Designing an antibody Fv against an archaeal DUF2283 domain-containing protein

How does an antibody hold a surface where oily and charged side chains lie side by side? The site on this archaeal DUF2283 domain-containing protein mixes aromatic and aliphatic groups with carboxylates and lysines, across strands and loops. Covering the former can help binding, but taking water away from the latter is costly unless they find new partners. All structures and binding effects described here are computed, and none is measured.

Target sequence: MDVKTKIYYDKDYDQLLISQKQENEKIKHNFMFDDFTISLTGSGKIVAIEVFSASEYLDEMGINSKTLENIQSAEIIIEPKRDFIFIGFMIHSNLITKEGQIRVPLATLPRDYIKA

Starting Fv: VH: QVQLVQSGAEVKKPGSSVKVSCKASGGSFDNSANSWVRQAPGQGLEWMGGIIPYFDIINYAQKFQGRVTITADESTSTAYMELSSLRSEDTAVYYCARNDGMTLGGPLQYWGRGTLVTVSS VL: DIQMTQSPSTLSASVGDRVTITCRASEGIKYPFAWYQQKPGKAPKLLIYKDSNLESGVPSRFSGSRSGTEFTLTISSLQPDDFATYYCQQRSGGQNTFGGGTKVEIK

Predicted complex (target, then binder):
Amino acid sequence: MDVKTKIYYDKDYDQLLISQKQENEKIKHNFMFDDFTISLTGSGKIVAIEVFSASEYLDEMGINSKTLENIQSAEIIIEPKRDFIFIGFMIHSNLITKEGQIRVPLATLPRDYIKA
Amino acid sequence: QVQLVQSGAEVKKPGSSVKVSCKASGGSFDNSANSWVRQAPGQGLEWMGGIIPYFDIINYAQKFQGRVTITADESTSTAYMELSSLRSEDTAVYYCARNDGMTLGGPLQYWGRGTLVTVSS
Amino acid sequence: DIQMTQSPSTLSASVGDRVTITCRASEGIKYPFAWYQQKPGKAPKLLIYKDSNLESGVPSRFSGSRSGTEFTLTISSLQPDDFATYYCQQRSGGQNTFGGGTKVEIK
């Protein structure tokens, strides 16, 4: 069974939430960096992200408030890299698809959360 | 009409733990954000963390990370906050609060009456 | 980390006075701001959200504004029901921070 991505945009607070957390998984840690929060399981698996000031942050990628207010679905890809964690996402809004990415430098994470 | 009913006052010894409950009625429990805010006697408000039950996503305030555990039970529409390794400085009224949007930083529209936790030897 | 300074800590005023309470951030804040009222023995009550929007049921004598790093709650004509403690709230990176509070007392 494929994991269903949950997505929510709060237009009043300009906050985007994307989650691939399964019911049998538990968030043990969260880490906040600048305009986003990453939620991790006890094994260090990233299962959710929150993007604050999302329309402003994502505007350079063509993801504006109109796109965010009309989200139908999304997909998320999380890839550990040498010096950062790559978080790529696709947002399906009406008849268009937009892509975004977030890069989290590993140097900004507490040592207890660095497992990749 | 959203109502938040908190568990009763507790007296605890230093080093122990306390778990406070907050049962919600009205609105959508899953599609809301539940926050915990405490207030020591004569002091201001201090946000401890919150949960969005639909996502089971939890944000802890930095000061309390490692000592606080926030959970939710969707089947009973109840949020929980557990604070461990209690000290006398943890004597406070603990409020649950709710925002009908799914944002942990949103306005705290609804408040429980508070739960007094007294930590004394 | 953004520090919030709420001033004054205590304010004495008479019914009918114009009252101004200020929260100042140590650096620029781009997130929405909120104000709460709390009476002794009671839970806080939301007054203002998103900088200047009045919560349902809040009298129009309350207003909120933002200028740079300064956030202001104004009560245009203080009423007996307004003697209370007021808290500002800001959010940064998923962390919520309350100001230290302003107690409005009868003169």

HC and LC mark the binder's heavy and light chains, each numbered sequentially rather than by an antibody scheme. Every variant is built on and compared with the template, the best design so far.

What does HC F55Y do, given that this CDR-H2 phenylalanine lies against target Lys6, Tyr8, Leu17 and Ser19? Predicted affinity decreases sharply. The tyrosine hydrogen-bonds to the backbone of target Ile7 but loses Ser19. The new bond may not repay the cost of burying a hydroxyl and repositioning the ring.

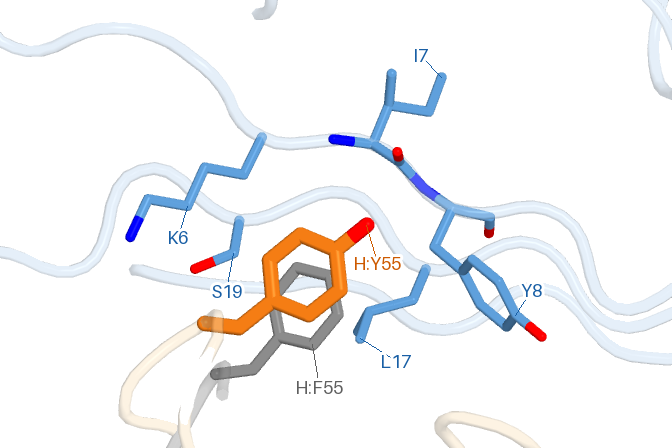
HC F55Y beside target Lys6, Ile7, Tyr8, Leu17 and Ser19, with the old side chain gray, the new one orange and target residues blue. Throughout, dashed lines are the polar contacts of just the one model drawn; the discussion ignores those that don't recur across predictions.

What if HC F55Y comes with LC P32Y, replacing a CDR-L1 proline that rests on target Tyr13? Computed binding again goes far down. The complex cannot be modelled with confidence, so there are no new contacts to interpret. F55Y is already unfavorable alone, which leaves the effect of P32Y unknown.

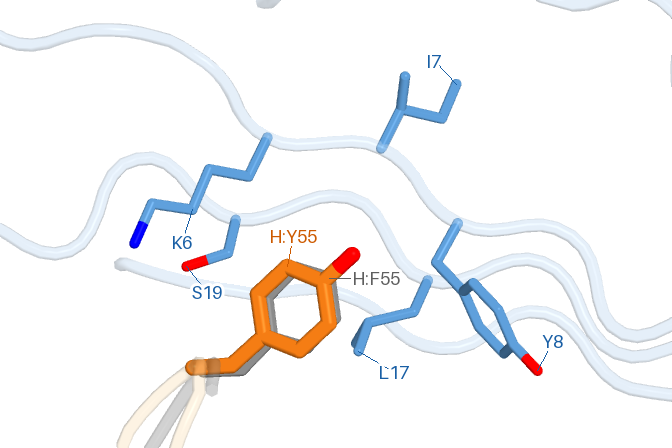
HC F55Y in the paired variant, with target Lys6, Ile7, Tyr8, Leu17 and Ser19.

How does CDR-H3 respond to HC G101R/T103L? Gly101 only grazes target Tyr8 and Asp10, while Thr103 meets target Asp10 and Tyr13 and hydrogen-bonds to Gln15. Predicted binding is improved, and this variant becomes the template. HC Arg101 forms salt bridges with target Asp10 and Asp12 and touches Tyr13. HC Leu103 trades the hydrogen bond for close contact with the same neighbors. Charge pairing and fuller packing are both plausible contributors, though the variant cannot separate them.

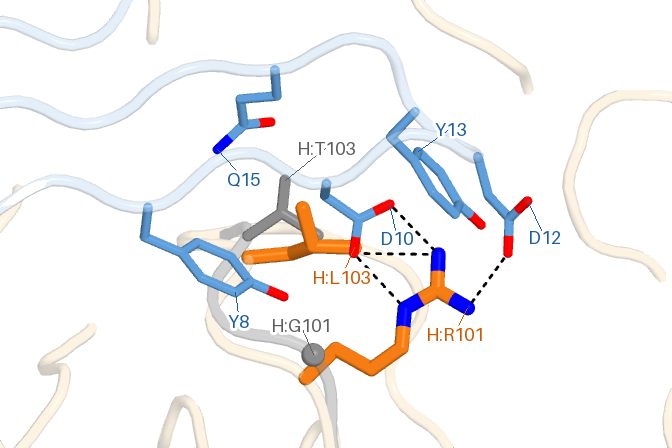
HC G101R/T103L with target Tyr8, Asp10, Asp12, Tyr13 and Gln15.

What about LC Q95L, at a CDR-L3 glutamine with no lasting target contact in the current template? Predicted affinity increases, and the substitution is carried forward. The leucine makes no lasting contact either. Elsewhere, LC Tyr31 gains target Met32 and HC Asp56 gains a backbone hydrogen bond to target Lys21, while CDR-H2 loses its backbone bonds to target Asn30. The effect may be indirect, since the contacts offer no clear explanation.

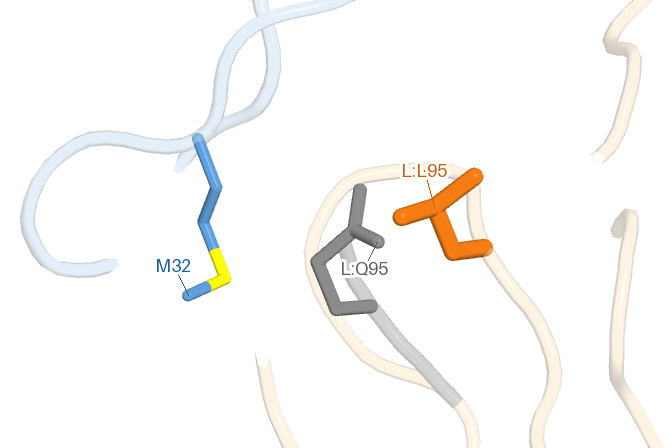
LC Q95L with target Met32.

What follows from HC R101K, where the arginine pairs with target Asp10 and Asp12 and touches Tyr13? Predicted binding is essentially unchanged, and the template keeps arginine. Lysine preserves the salt bridges without touching Tyr13, suggesting that a positive charge on a long side chain matters more than the guanidinium group itself.

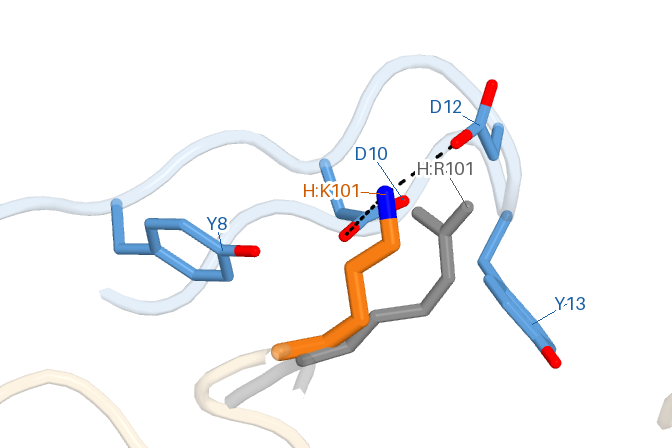
HC R101K with target Tyr8, Asp10, Asp12 and Tyr13.

How does HC F55W with LC R91I fare? HC Phe55 now touches target Ile7 as well as its earlier neighbors. LC Arg91, in CDR-L3, hydrogen-bonds to target Gln15, pairs with Glu50 and lies against Phe52. Computed binding goes down steeply. Tryptophan reaches the same residues as phenylalanine, although HC Tyr54 stops resting on target Lys6. Isoleucine loses the polar bonds and only skims target Phe52. Those lost bonds are a likely cost, but the larger ring may also contribute.

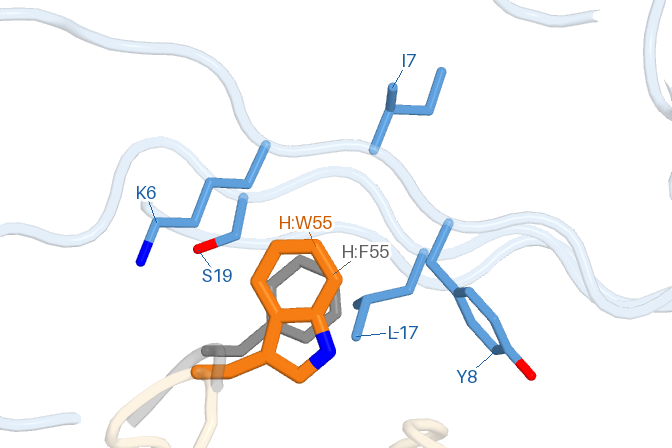
HC F55W with target Lys6, Ile7, Tyr8, Leu17 and Ser19.

What happens with HC F55L/N59L, which replaces that same phenylalanine and an asparagine hydrogen-bonded to target Asn30? Predicted binding is reduced. The binder shifts on the target. HC Leu55 loses target Ile7 and meets Ser19 through a backbone hydrogen bond, while HC Leu59 touches target Asn30 without bonding to it. Losing the flat ring, the amide or both could account for the result.

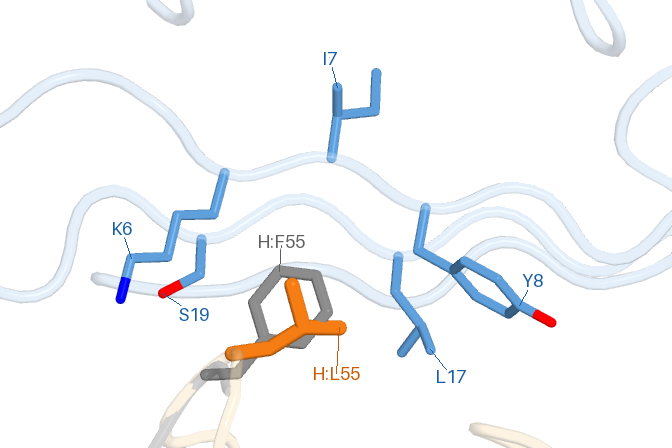
HC F55L with target Lys6, Ile7, Tyr8, Leu17 and Ser19.

Where does LC Y31F/G94N lead? The CDR-L1 tyrosine sits against target Met32 and Phe52, and the CDR-L3 glycine just brushes target Thr37. Computed binding goes up, making this the new template. LC Phe31 keeps the same partners, and LC Asn94 lightly touches target Asn30, Thr37 and Glu50. HC Ile58 also regains its backbone hydrogen bond to target Asn30. A ring without a hydroxyl may suit its nonpolar neighbors better, but neither substitution is tested alone.

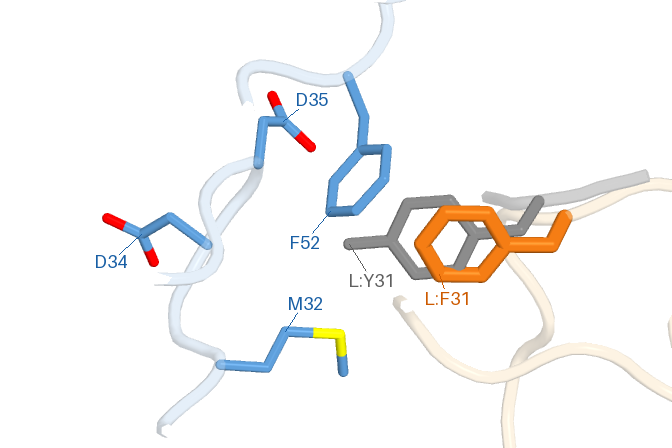
LC Y31F with target Met32, Asp34, Asp35 and Phe52.

What comes of HC L103V with LC N94G? The leucine covers target Asp10, Tyr13 and Gln15, and the asparagine has only the light contacts just described. Predicted affinity decreases. The shorter valine no longer reaches target Gln15, and the glycine merely grazes target Phe52. HC Ile58 and Asn59 lose their hydrogen bonds to target Asn30, though HC Tyr60 gains one. Side-chain reach may matter at either substituted position.

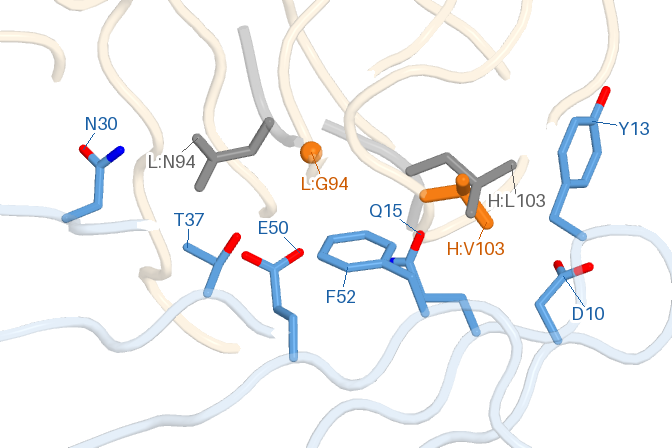
HC L103V and LC N94G with target Asp10, Tyr13, Gln15, Asn30, Thr37, Glu50 and Phe52.

What is the effect of HC Y54N with LC S92N? The tyrosine leans on target Lys6 and binds it through a backbone hydrogen bond, while the serine scarcely meets target Met32. Computed binding stays about level, and the template stands. HC Asn54 keeps the backbone bond and replaces ring contact with further hydrogen bonding to Lys6. LC Asn92 remains peripheral. One kind of contact with the lysine may simply compensate for the other.

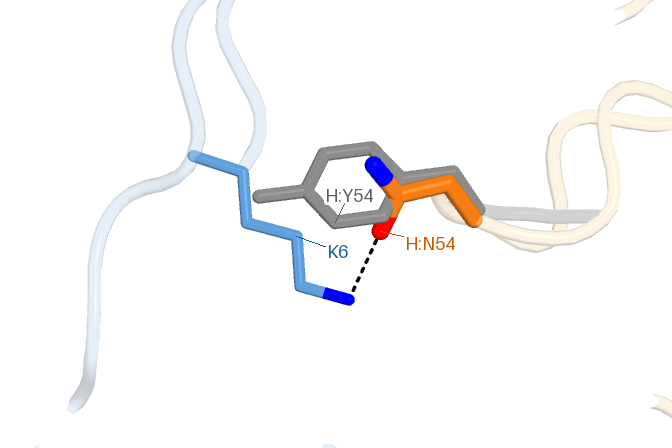
HC Y54N with target Lys6.

What does HC G106V bring to a CDR-H3 position with no persistent target contact? There is little change in predicted affinity, so glycine stays. The valine reaches target Tyr13, and HC Leu103 picks up target Tyr8. HC Pro107 and LC Pro32 already flank Tyr13, so further coverage may add little.

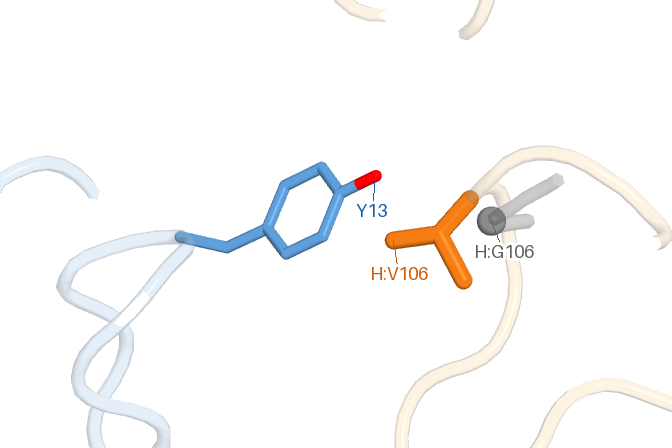
HC G106V with target Tyr13.

And HC D100E, which lengthens a CDR-H3 aspartate that has no steady partner on the target? Predicted binding is reduced. Glutamate finds no partner there either, so target contacts do not explain the loss. The shorter side chain may help support the loop's shape.

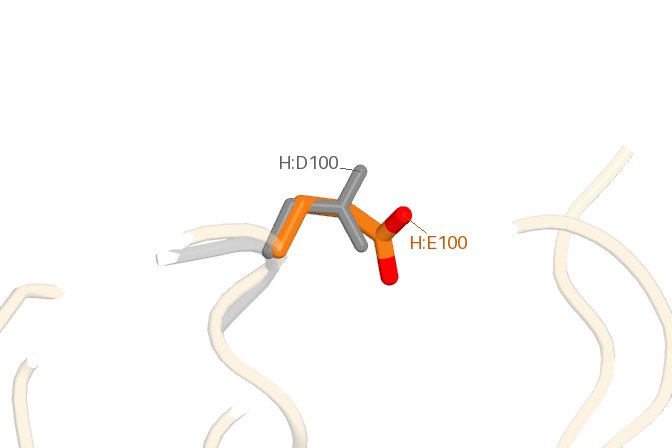
HC D100E, with no target residue close enough to be drawn.

How does LC R91H compare, when the arginine hydrogen-bonds to target Gln15 and pairs with Glu50? Computed binding goes down. Histidine touches target Tyr13 but makes neither polar interaction, and LC Lys30 loses a hydrogen bond to the backbone of target Asp34. Shorter and mostly neutral, histidine probably lacks the reach and charge needed here. Isoleucine loses the same arginine interactions in the earlier paired variant.

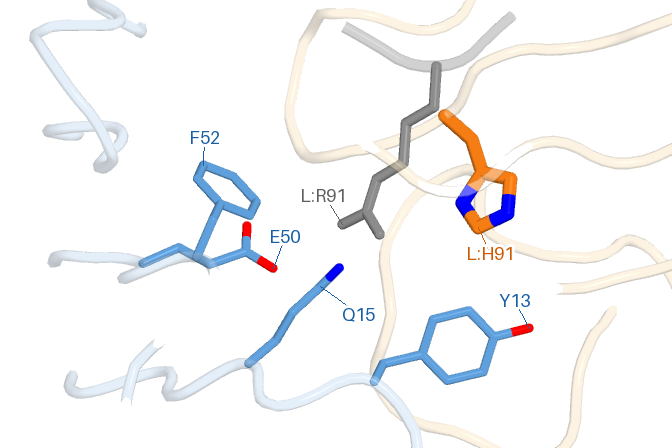
LC R91H with target Tyr13, Gln15, Glu50 and Phe52.

What results from HC R101Y with LC G93L? The arginine forms salt bridges with target Asp10 and Asp12, and the glycine has only faint contact with target Met32, Thr37 and Phe52. Predicted affinity decreases. HC Tyr101 lies against target Asp10 and Tyr13 without pairing charges, and LC Leu93 presses on target Thr37 and Glu50. CDR-H2 also loses some contact with target Asn30. The missing positive charge would fit the lysine result, but a leucine beside a carboxylate could be costly too.

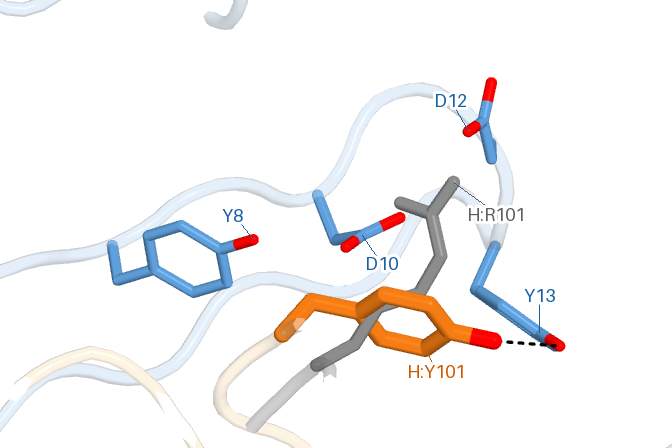
HC R101Y with target Tyr8, Asp10, Asp12 and Tyr13.

Which design comes out best overall? It carries HC G101R/T103L and LC Y31F/G94N/Q95L. Its predicted binding is greatly improved over the start, and its interface is modelled with confidence.

Final Fv: VH: QVQLVQSGAEVKKPGSSVKVSCKASGGSFDNSANSWVRQAPGQGLEWMGGIIPYFDIINYAQKFQGRVTITADESTSTAYMELSSLRSEDTAVYYCARNDRMLLGGPLQYWGRGTLVTVSS VL: DIQMTQSPSTLSASVGDRVTITCRASEGIKFPFAWYQQKPGKAPKLLIYKDSNLESGVPSRFSGSRSGTEFTLTISSLQPDDFATYYCQQRSGNLNTFGGGTKVEIK

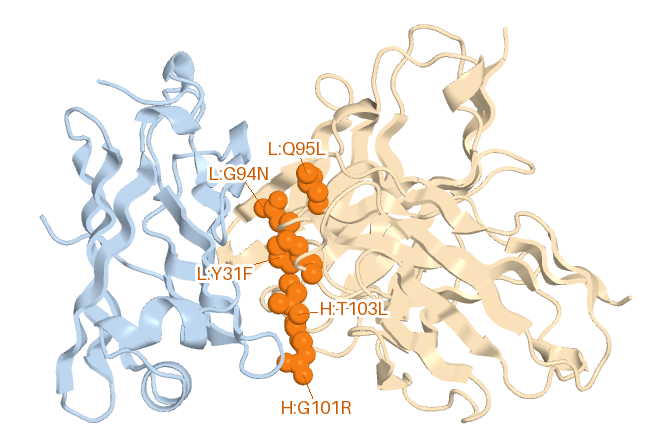
The whole final complex, with the target pale blue, the binder pale orange and side chains that differ from the start as orange spheres.

So what does this target want from a binder? The predictions favor long, positive side chains at its acidic spots: arginine or lysine at HC 101 for target Asp10 and Asp12, and arginine at LC 91 for target Glu50 and Gln15. They favor phenylalanine at HC 55, against the strand surface around target Tyr8 and Leu17. On evidence from paired substitutions, they also favor leucine at HC 103 beside target Tyr13 and Gln15, and phenylalanine at LC 31 against target Met32 and Phe52, accompanied by LC Asn94. LC Leu95 helps predicted binding without steady contact.

Around this core, the model retains salt bridges from HC Asp56 to target Lys21 and from LC Lys30 to target Asp35, plus hydrogen bonds from HC Ile58 and Asn59 to target Asn30. HC 54, HC 106 and LC 92 appear to tolerate the substitutions tried. The predictions argue against adding a hydroxyl at HC 55, giving up the positive charges facing the target's carboxylates, or lengthening HC Asp100.